# Fitting a minibinder to a Butyrivibrio hydrolase

The surface our binder covered was a patch of helices and adjoining loops, with hydrophobic side chains lying among charged ones. It belonged to UDP-2,4-diacetamido-2,4,6-trideoxy-beta-L-altropyranose hydrolase from Butyrivibrio.

Here was the target, possibly a single domain of the enzyme: MGKKIWIKANGNGIIATGHIRRCMTIAQELKSLGAEVEFVLSDEDSANLLQTLSDEEDIQYDARILHTVFSEPMQDIEILEEMIADEKPDFYLMDSYFLKEDYFDVINDIIKKNNLSTKTGFIDDLYKFDYPVDLVVNYDIEIPKDFYSAPHKLLGAKYAPLRKQFEGIDYDVIPIAKRAFLSAGGTDPYHIVGSLLKEVYENDGPCRKIPDFMLFTCDVIVGALFEEDYVKELKELAAKYPAITLHESTPDMAGLMKSCDFAVTAGGTTLYELCAVGVPTVVYSMADNQVEFVKAFDKSGAVKYAGDLREDDRIVQRIVAWGIAAIDNQEFRKKMSDKARKLVDGGGANKIARAILEII

And here was the 73-residue starting binder: SSSSFSGLSPAERERERQKLVLILRAYLFVFEPEDMEVMVAQMRKLIRDLKELDPALAKEFSEQVEKLVEEAQ

Folding the sequences together gives this model.
Amino acid sequence: MGKKIWIKANGNGIIATGHIRRCMTIAQELKSLGAEVEFVLSDEDSANLLQTLSDEEDIQYDARILHTVFSEPMQDIEILEEMIADEKPDFYLMDSYFLKEDYFDVINDIIKKNNLSTKTGFIDDLYKFDYPVDLVVNYDIEIPKDFYSAPHKLLGAKYAPLRKQFEGIDYDVIPIAKRAFLSAGGTDPYHIVGSLLKEVYENDGPCRKIPDFMLFTCDVIVGALFEEDYVKELKELAAKYPAITLHESTPDMAGLMKSCDFAVTAGGTTLYELCAVGVPTVVYSMADNQVEFVKAFDKSGAVKYAGDLREDDRIVQRIVAWGIAAIDNQEFRKKMSDKARKLVDGGGANKIARAILEII
Amino acid sequence: SSSSFSGLSPAERERERQKLVLILRAYLFVFEPEDMEVMVAQMRKLIRDLKELDPALAKEFSEQVEKLVEEAQ
Repeated sequence: MGKKIWIKANGNGIIATGHIRRCMTIAQELKSLGAEVEFVLSDEDSANLLQTLSDEEDIQYDARILHTVFSEPMQDIEILEEMIADEKPDFYLMDSYFLKEDYFDVINDIIKKNNLSTKTGFIDDLYKFDYPVDLVVNYDIEIPKDFYSAPHKLLGAKYAPLRKQFEGIDYDVIPIAKRAFLSAGGTDPYHIVGSLLKEVYENDGPCRKIPDFMLFTCDVIVGALFEEDYVKELKELAAKYPAITLHESTPDMAGLMKSCDFAVTAGGTTLYELCAVGVPTVVYSMADNQVEFVKAFDKSGAVKYAGDLREDDRIVQRIVAWGIAAIDNQEFRKKMSDKARKLVDGGGANKIARAILEII
Repeated sequence: SSSSFSGLSPAERERERQKLVLILRAYLFVFEPEDMEVMVAQMRKLIRDLKELDPALAKEFSEQVEKLVEEAQ
């Protein structure tokens, strides 16, 4: 009989999909290692999201709905006390921005009161307090080692829980870059993708118009939340310039990234994915919470930070100039690729799953 | 002497010249003192190649690179 692991996560239009998605990645590895995994969800919205994503990945997860408010986790406690006492899970993994010290204290008291060997884990990226759990996961690039007192700590970018497709990618840095990957994430409020495409194919900038024999192709990710009029603008550009390919759905993202020689993206999950593949990447920031994150990646040598698009009116020209500078500099692109792959190896979800099973 | 360009047609040599000039302009535009050693090495390599195709322009780029080195120190 396998180990019994519960995962607390929620997802909806307010808190987005990230908690469910990263927990599913960990759950998949736990199941492949023989564990019994059940999601503990607050509401029907979270259950519907889990089912939708499970259908897309063709893998099903057991789940239960507590019928509580996702932003009020103390509502869970009476139900959880009964569940923990009756079912005696081996591990309770928690992923929520709404958990406060009192929640963890009560869960720990329930486990102690019932004399259980249940272990607890938390996925953190907020640094709100020293979480009183057995396992802490934080996959930021720069983490103060002494911040957490948990007996088991999985800290650093190598623990980023990426989808299985990003594990073990064999990436080649070719002598001359020919194909670019271009992304902004789920939204592009500043329309930087469109501005970059126009700079490459239409504008005379500080580097002059790129001559036709030097042009590279662009594979552009159209974020799910791009406005309809903006998507129409991008489609018009792609119709005018055959070198542009728009991707509105990309099931094999790792394969697409592997086929590209250079990348441009904002901070976030896409940056971890590009590093795991090893694509030489120029990153920009467009929000306050991105700035320190992308600077830390640049400091490691894994990416090149081009600047913050809100502060630099020449950011588009600077990004394109980096692309031009890197075209036949294989050594530069290879050094960046090698450092990126050492930083994020795509095995983070497996490492987390194995650590959970080792603890219990 | 270098033979990097000796077998190329006039049109092919002009394309190489345009490529080297574009890449040099890009390096100068994105130059950062934190990366000076690597970037300057690359620019000097490109300038050596450009010298075979456009010696006067190679001299202009060389002067710009040396000025940047002096300013960054």

Nothing was measured experimentally; every structure and binding effect was a computational prediction.

Residues numbered above 200 belonged to the target. The binder's first helix laid L22, A26 and V30 against the target's I324, A321 and W322. Its loop offered E32 and D35 to the target's K304, and its second helix added M39 and Q42. Each trial made swaps in the best design so far, the incumbent.

## 1. L22R+Y27E

Under L22R+Y27E, predicted binding to the target was worse. Arginine gave up leucine's contacts with the target's C207 and I210, and glutamate lost tyrosine's hydrogen bonds to N329 and the A325 backbone. A new charge may have suited one of these sites poorly. The starting design remained the incumbent.

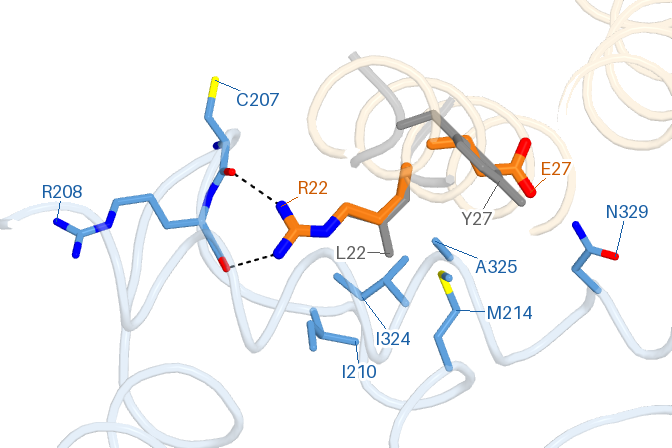
L22R+Y27E, with old side chains in gray, new ones in orange, and target residues including I210, A325 and N329 in blue. Throughout, dashed lines are the polar contacts of just the one model drawn; some don't hold up in repeat predictions, and the text doesn't count them.

## 2. L22W+Q42Y

Modelled binding with L22W+Q42Y held. Tryptophan kept the target's I210 and M214 but traded C207 and I324 for K209 and P211. Tyrosine stayed against N329 and added a hydrogen bond to the D328 backbone. With no net gain, neither swap was kept.

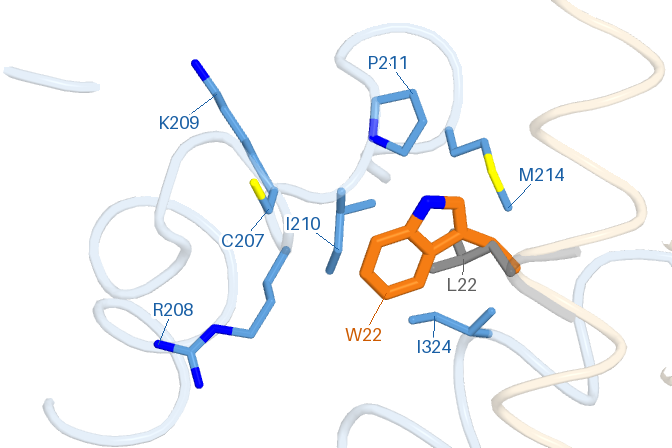
L22W beside the target's I210, P211 and M214.

## 3. R25W+Y27V

When R25W+Y27V was introduced, the complex was predicted to be about as tight, so the incumbent stayed. Tryptophan replaced a positive charge near the target's R208 with packing against C207, R208 and A321, while valine lost tyrosine's hydrogen bonds. These effects may have cancelled, or both been small. The salt bridge from the binder's K19 to D328 also disappeared.

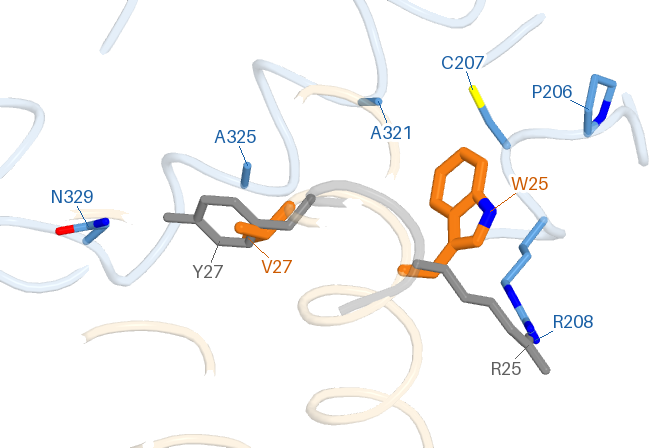
R25W+Y27V near the target's R208, A321 and A325.

## 4. R25L+Y27L

The binder with R25L+Y27L was a comparable predicted hit and did not replace the incumbent. L25 rested on the target's C207 and R208, and L27 met A325 without hydrogen bonds. Again, the tyrosine appeared replaceable.

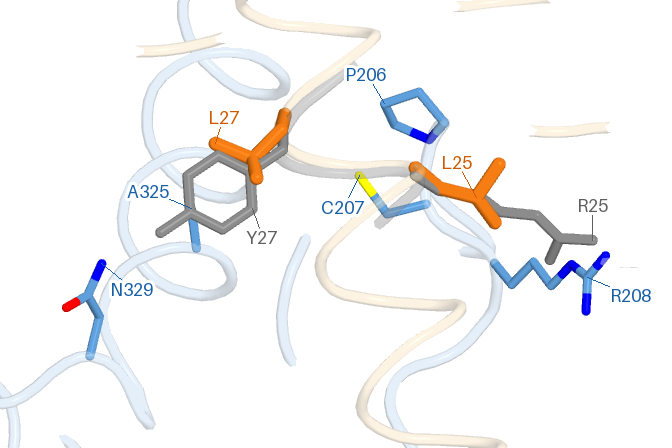
R25L+Y27L with the target's C207, R208 and A325.

## 5. K19A+I23L+E32D

K19A+I23L+E32D likely made a far looser binder than the incumbent, by the predictions. Alanine lost the salt bridge to the target's D328 while picking up F213. Leucine reached beyond M214 to I324 and D328, and aspartate preserved the K304 bridge. Perhaps D328 fared badly with a greasy neighbour and no charged partner, though no swap was isolated.

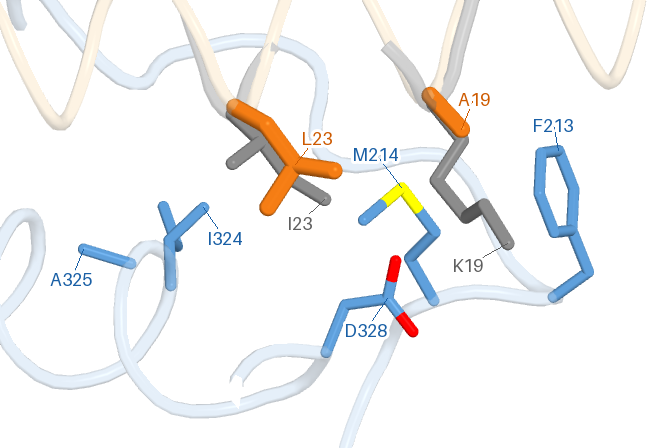
K19A+I23L beside the target's M214, I324 and D328.

## 6. K19V+F29W+V30I

Under K19V+F29W+V30I, computed binding was worse. Valine could not bridge to the target's D328, and isoleucine lost V30's contact with R318. Tryptophan touched the same residues as phenylalanine, so its bulk brought no new partners. Any of the three could have been responsible.

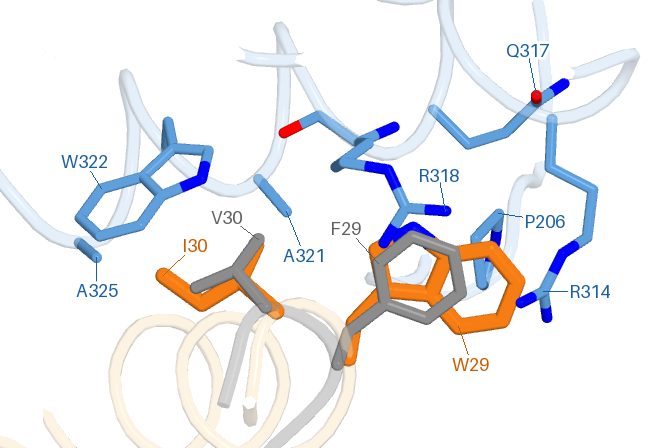
F29W+V30I against the target's R314, R318 and W322.

## 7. I23V+A26M

Predicted binding with I23V+A26M worsened. Valine left the target's M214 and only grazed I324. A26 had nestled against A321, I324 and A325, whereas methionine lost A325, and the binder's E32 switched from K304 to R318. One reading was that the helices sat too close there for a long side chain.

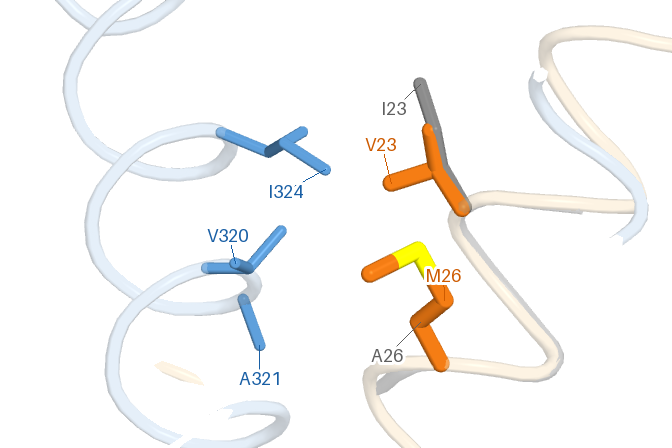
I23V+A26M near the target's A321 and I324, with the old binder laid onto the new pose.

## 8. K19R+I23M+E32L

When K19R+I23M+E32L was introduced, the modelled complex was weaker. Arginine preserved lysine's contacts, including the bridge to the target's D328. Methionine spread from M214 onto I324 and D328, while leucine abandoned K304 and found no stable partner. Losing that polar link, or crowding D328, may have been the cost.

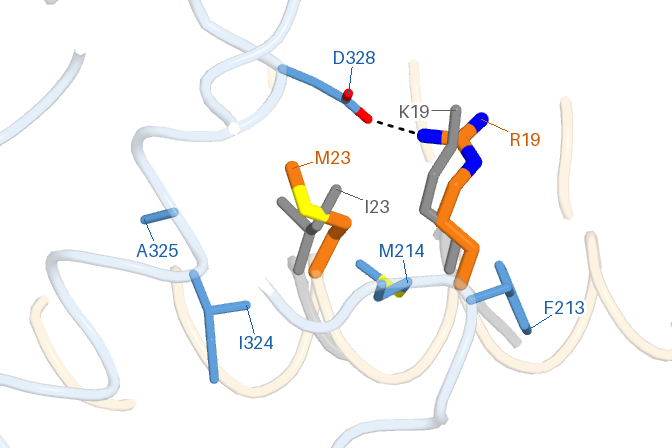
K19R+I23M beside the target's M214, I324 and D328.

## 9. L22R+Y27A

The binder with L22R+Y27A was predicted to be a hit on a par with the incumbent, which stayed. The pose shifted: arginine left the target's C207, I210 and M214 for P206 and a hydrogen bond to the G205 backbone, and alanine scarcely reached A325. Trial 1 differed only in having glutamate at position 27. That implicated the glutamate, perhaps because the target's acidic D328 lay nearby.

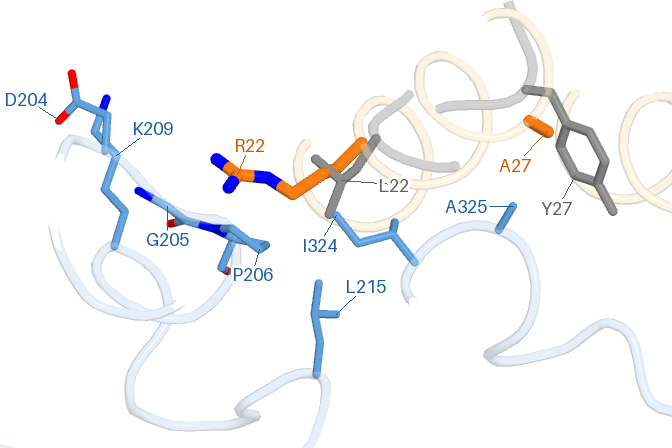
L22R+Y27A with the target's G205, P206 and A325.

## 10. K19Q+V30M

K19Q+V30M was expected to make a far looser binder than the incumbent. No reliable pose emerged, so there were no new contacts to explain it. K19 had bridged to the target's D328, and V30 had fitted against R318, A321 and W322. That methionine overfilled this site could only be a guess.

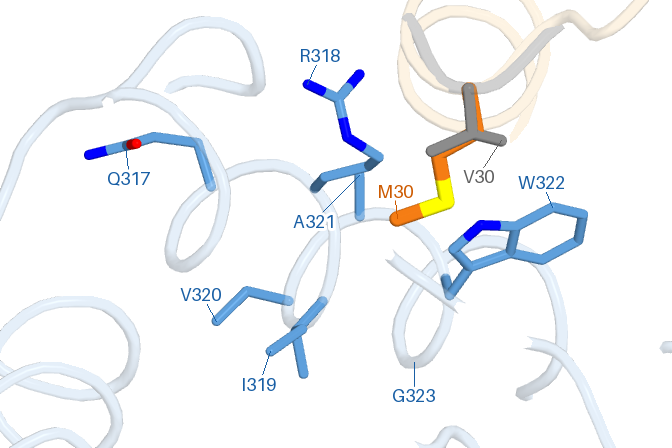
V30M near the target's R318, A321 and W322, with the variant laid onto the earlier design's pose.

## 11. L22F+Y27R+D35P

Under L22F+Y27R+D35P, predicted binding was far worse. Phenylalanine kept leucine's partners and added the target's P211. Arginine lost the hydrogen bond to N329 but bridged to D328, which the binder's K19 released. Proline removed D35's bridge to K304 and, with its constrained backbone, may have strained the loop, though it was never tested alone.

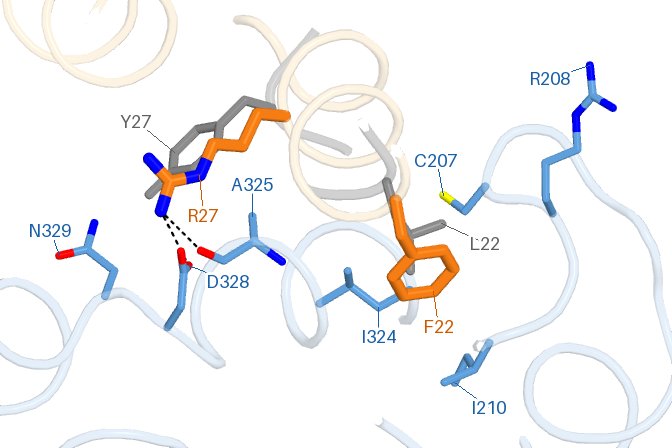
L22F+Y27R with the target's I210, A325 and D328.

## 12. I23T+E32Q

Computed binding with I23T+E32Q improved, and this became the incumbent. In a shifted pose, threonine lay against the target's I324 instead of M214. Glutamine gave up the K304 salt bridge and merely brushed K304, Y305 and W322. Meanwhile, the binder's K19 moved from M214 and D328 to I210 and a bridge with D212. The swaps' own contacts hardly explained the gain; reseating the helix might have.

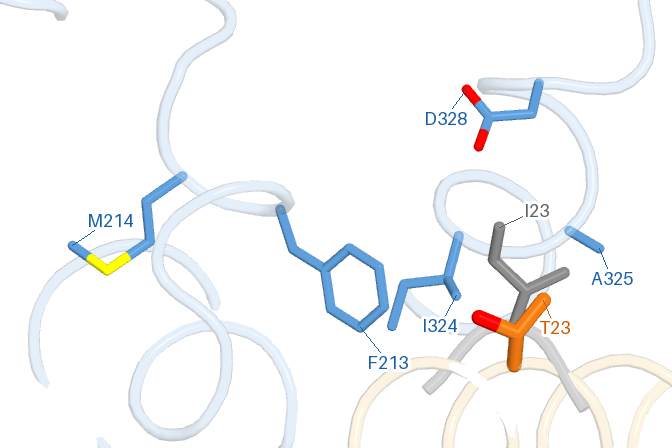
I23T among the target's M214, I324 and D328.

## 13. Y27N+V38T+Q42H

When Y27N+V38T+Q42H was introduced, the predicted complex was tighter, and all three swaps were carried forward. Asparagine kept the target's A325 but shed tyrosine's hydrogen bonds. T38 retained F332, added E331, and hydrogen-bonded through its backbone to N329. Where Q42 had only skimmed D328 and N329, histidine pressed against both and hydrogen-bonded to D328's side chain and backbone.

Elsewhere, the binder's Q32 and E34 engaged K304, and M39 moved from W322 to F332. Better anchoring of the loop and second helix plausibly lay behind the joint gain.

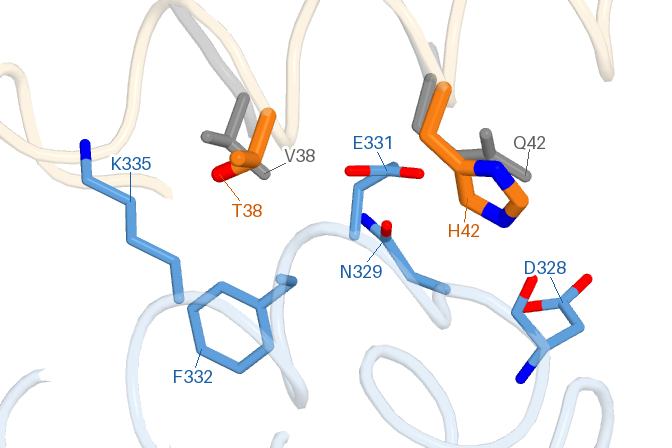
V38T+Q42H against the target's D328, N329, E331 and F332.

## 14. T23Y+Q32I

The binder with T23Y+Q32I was a far weaker predicted hit than the incumbent. Tyrosine lay against the target's F213, I324, I327 and D328, where threonine had made only light contact. Isoleucine lost glutamine's hydrogen bond to K304 and its contact with W322, and the binder's E34 also let go of K304. Excess bulk, a less polar loop, or both may have hurt.

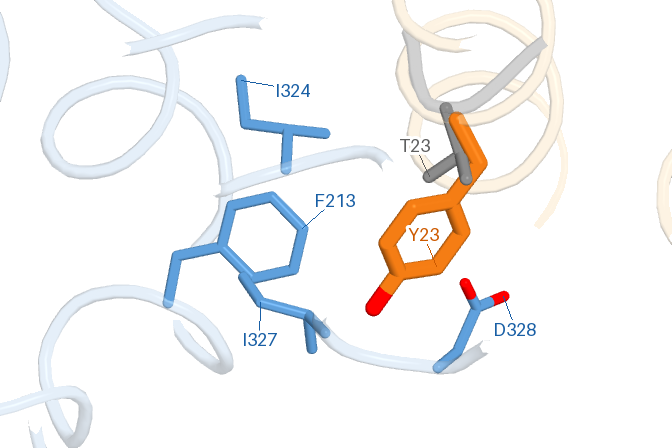
T23Y beside the target's F213, I324, I327 and D328.

## What the predictions favored

The best design came from trial 13 and carried I23T+Y27N+E32Q+V38T+Q42H. It was predicted to bind far better than the start, with a confidently modelled interface.

Its sequence was: SSSSFSGLSPAERERERQKLVLTLRANLFVFQPEDMETMVAHMRKLIRDLKELDPALAKEFSEQVEKLVEEAQ

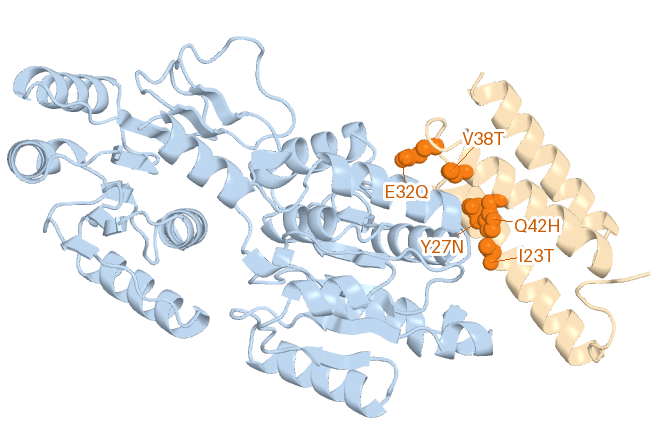
The final complex, with the target pale blue, the binder pale orange, and side chains that differ from the start as orange spheres.

So what did this target want? The predictions favored a hydrophobic face on the binder's first helix: L22 against the target's I210, F213 and I324, small A26 and compact V30 around A321, and aromatic F29 along R314 and R318. Beside that face, they favored positive K19 paired with a target aspartate, and a small polar residue at position 23. Position 27 did not need its tyrosine.

In the binder's loop, they favored polar or acidic Q32, E34 and D35 around the target's K304. On the second helix, they favored T38 and M39 against F332, with H42 hydrogen-bonding to D328.

The warnings were less certain, because swaps always came in groups. The predictions disfavored designs with larger side chains at binder positions 23, 26 or 30, an uncharged residue at 19, glutamate at 27, a hydrophobic residue at 32, or proline at 35.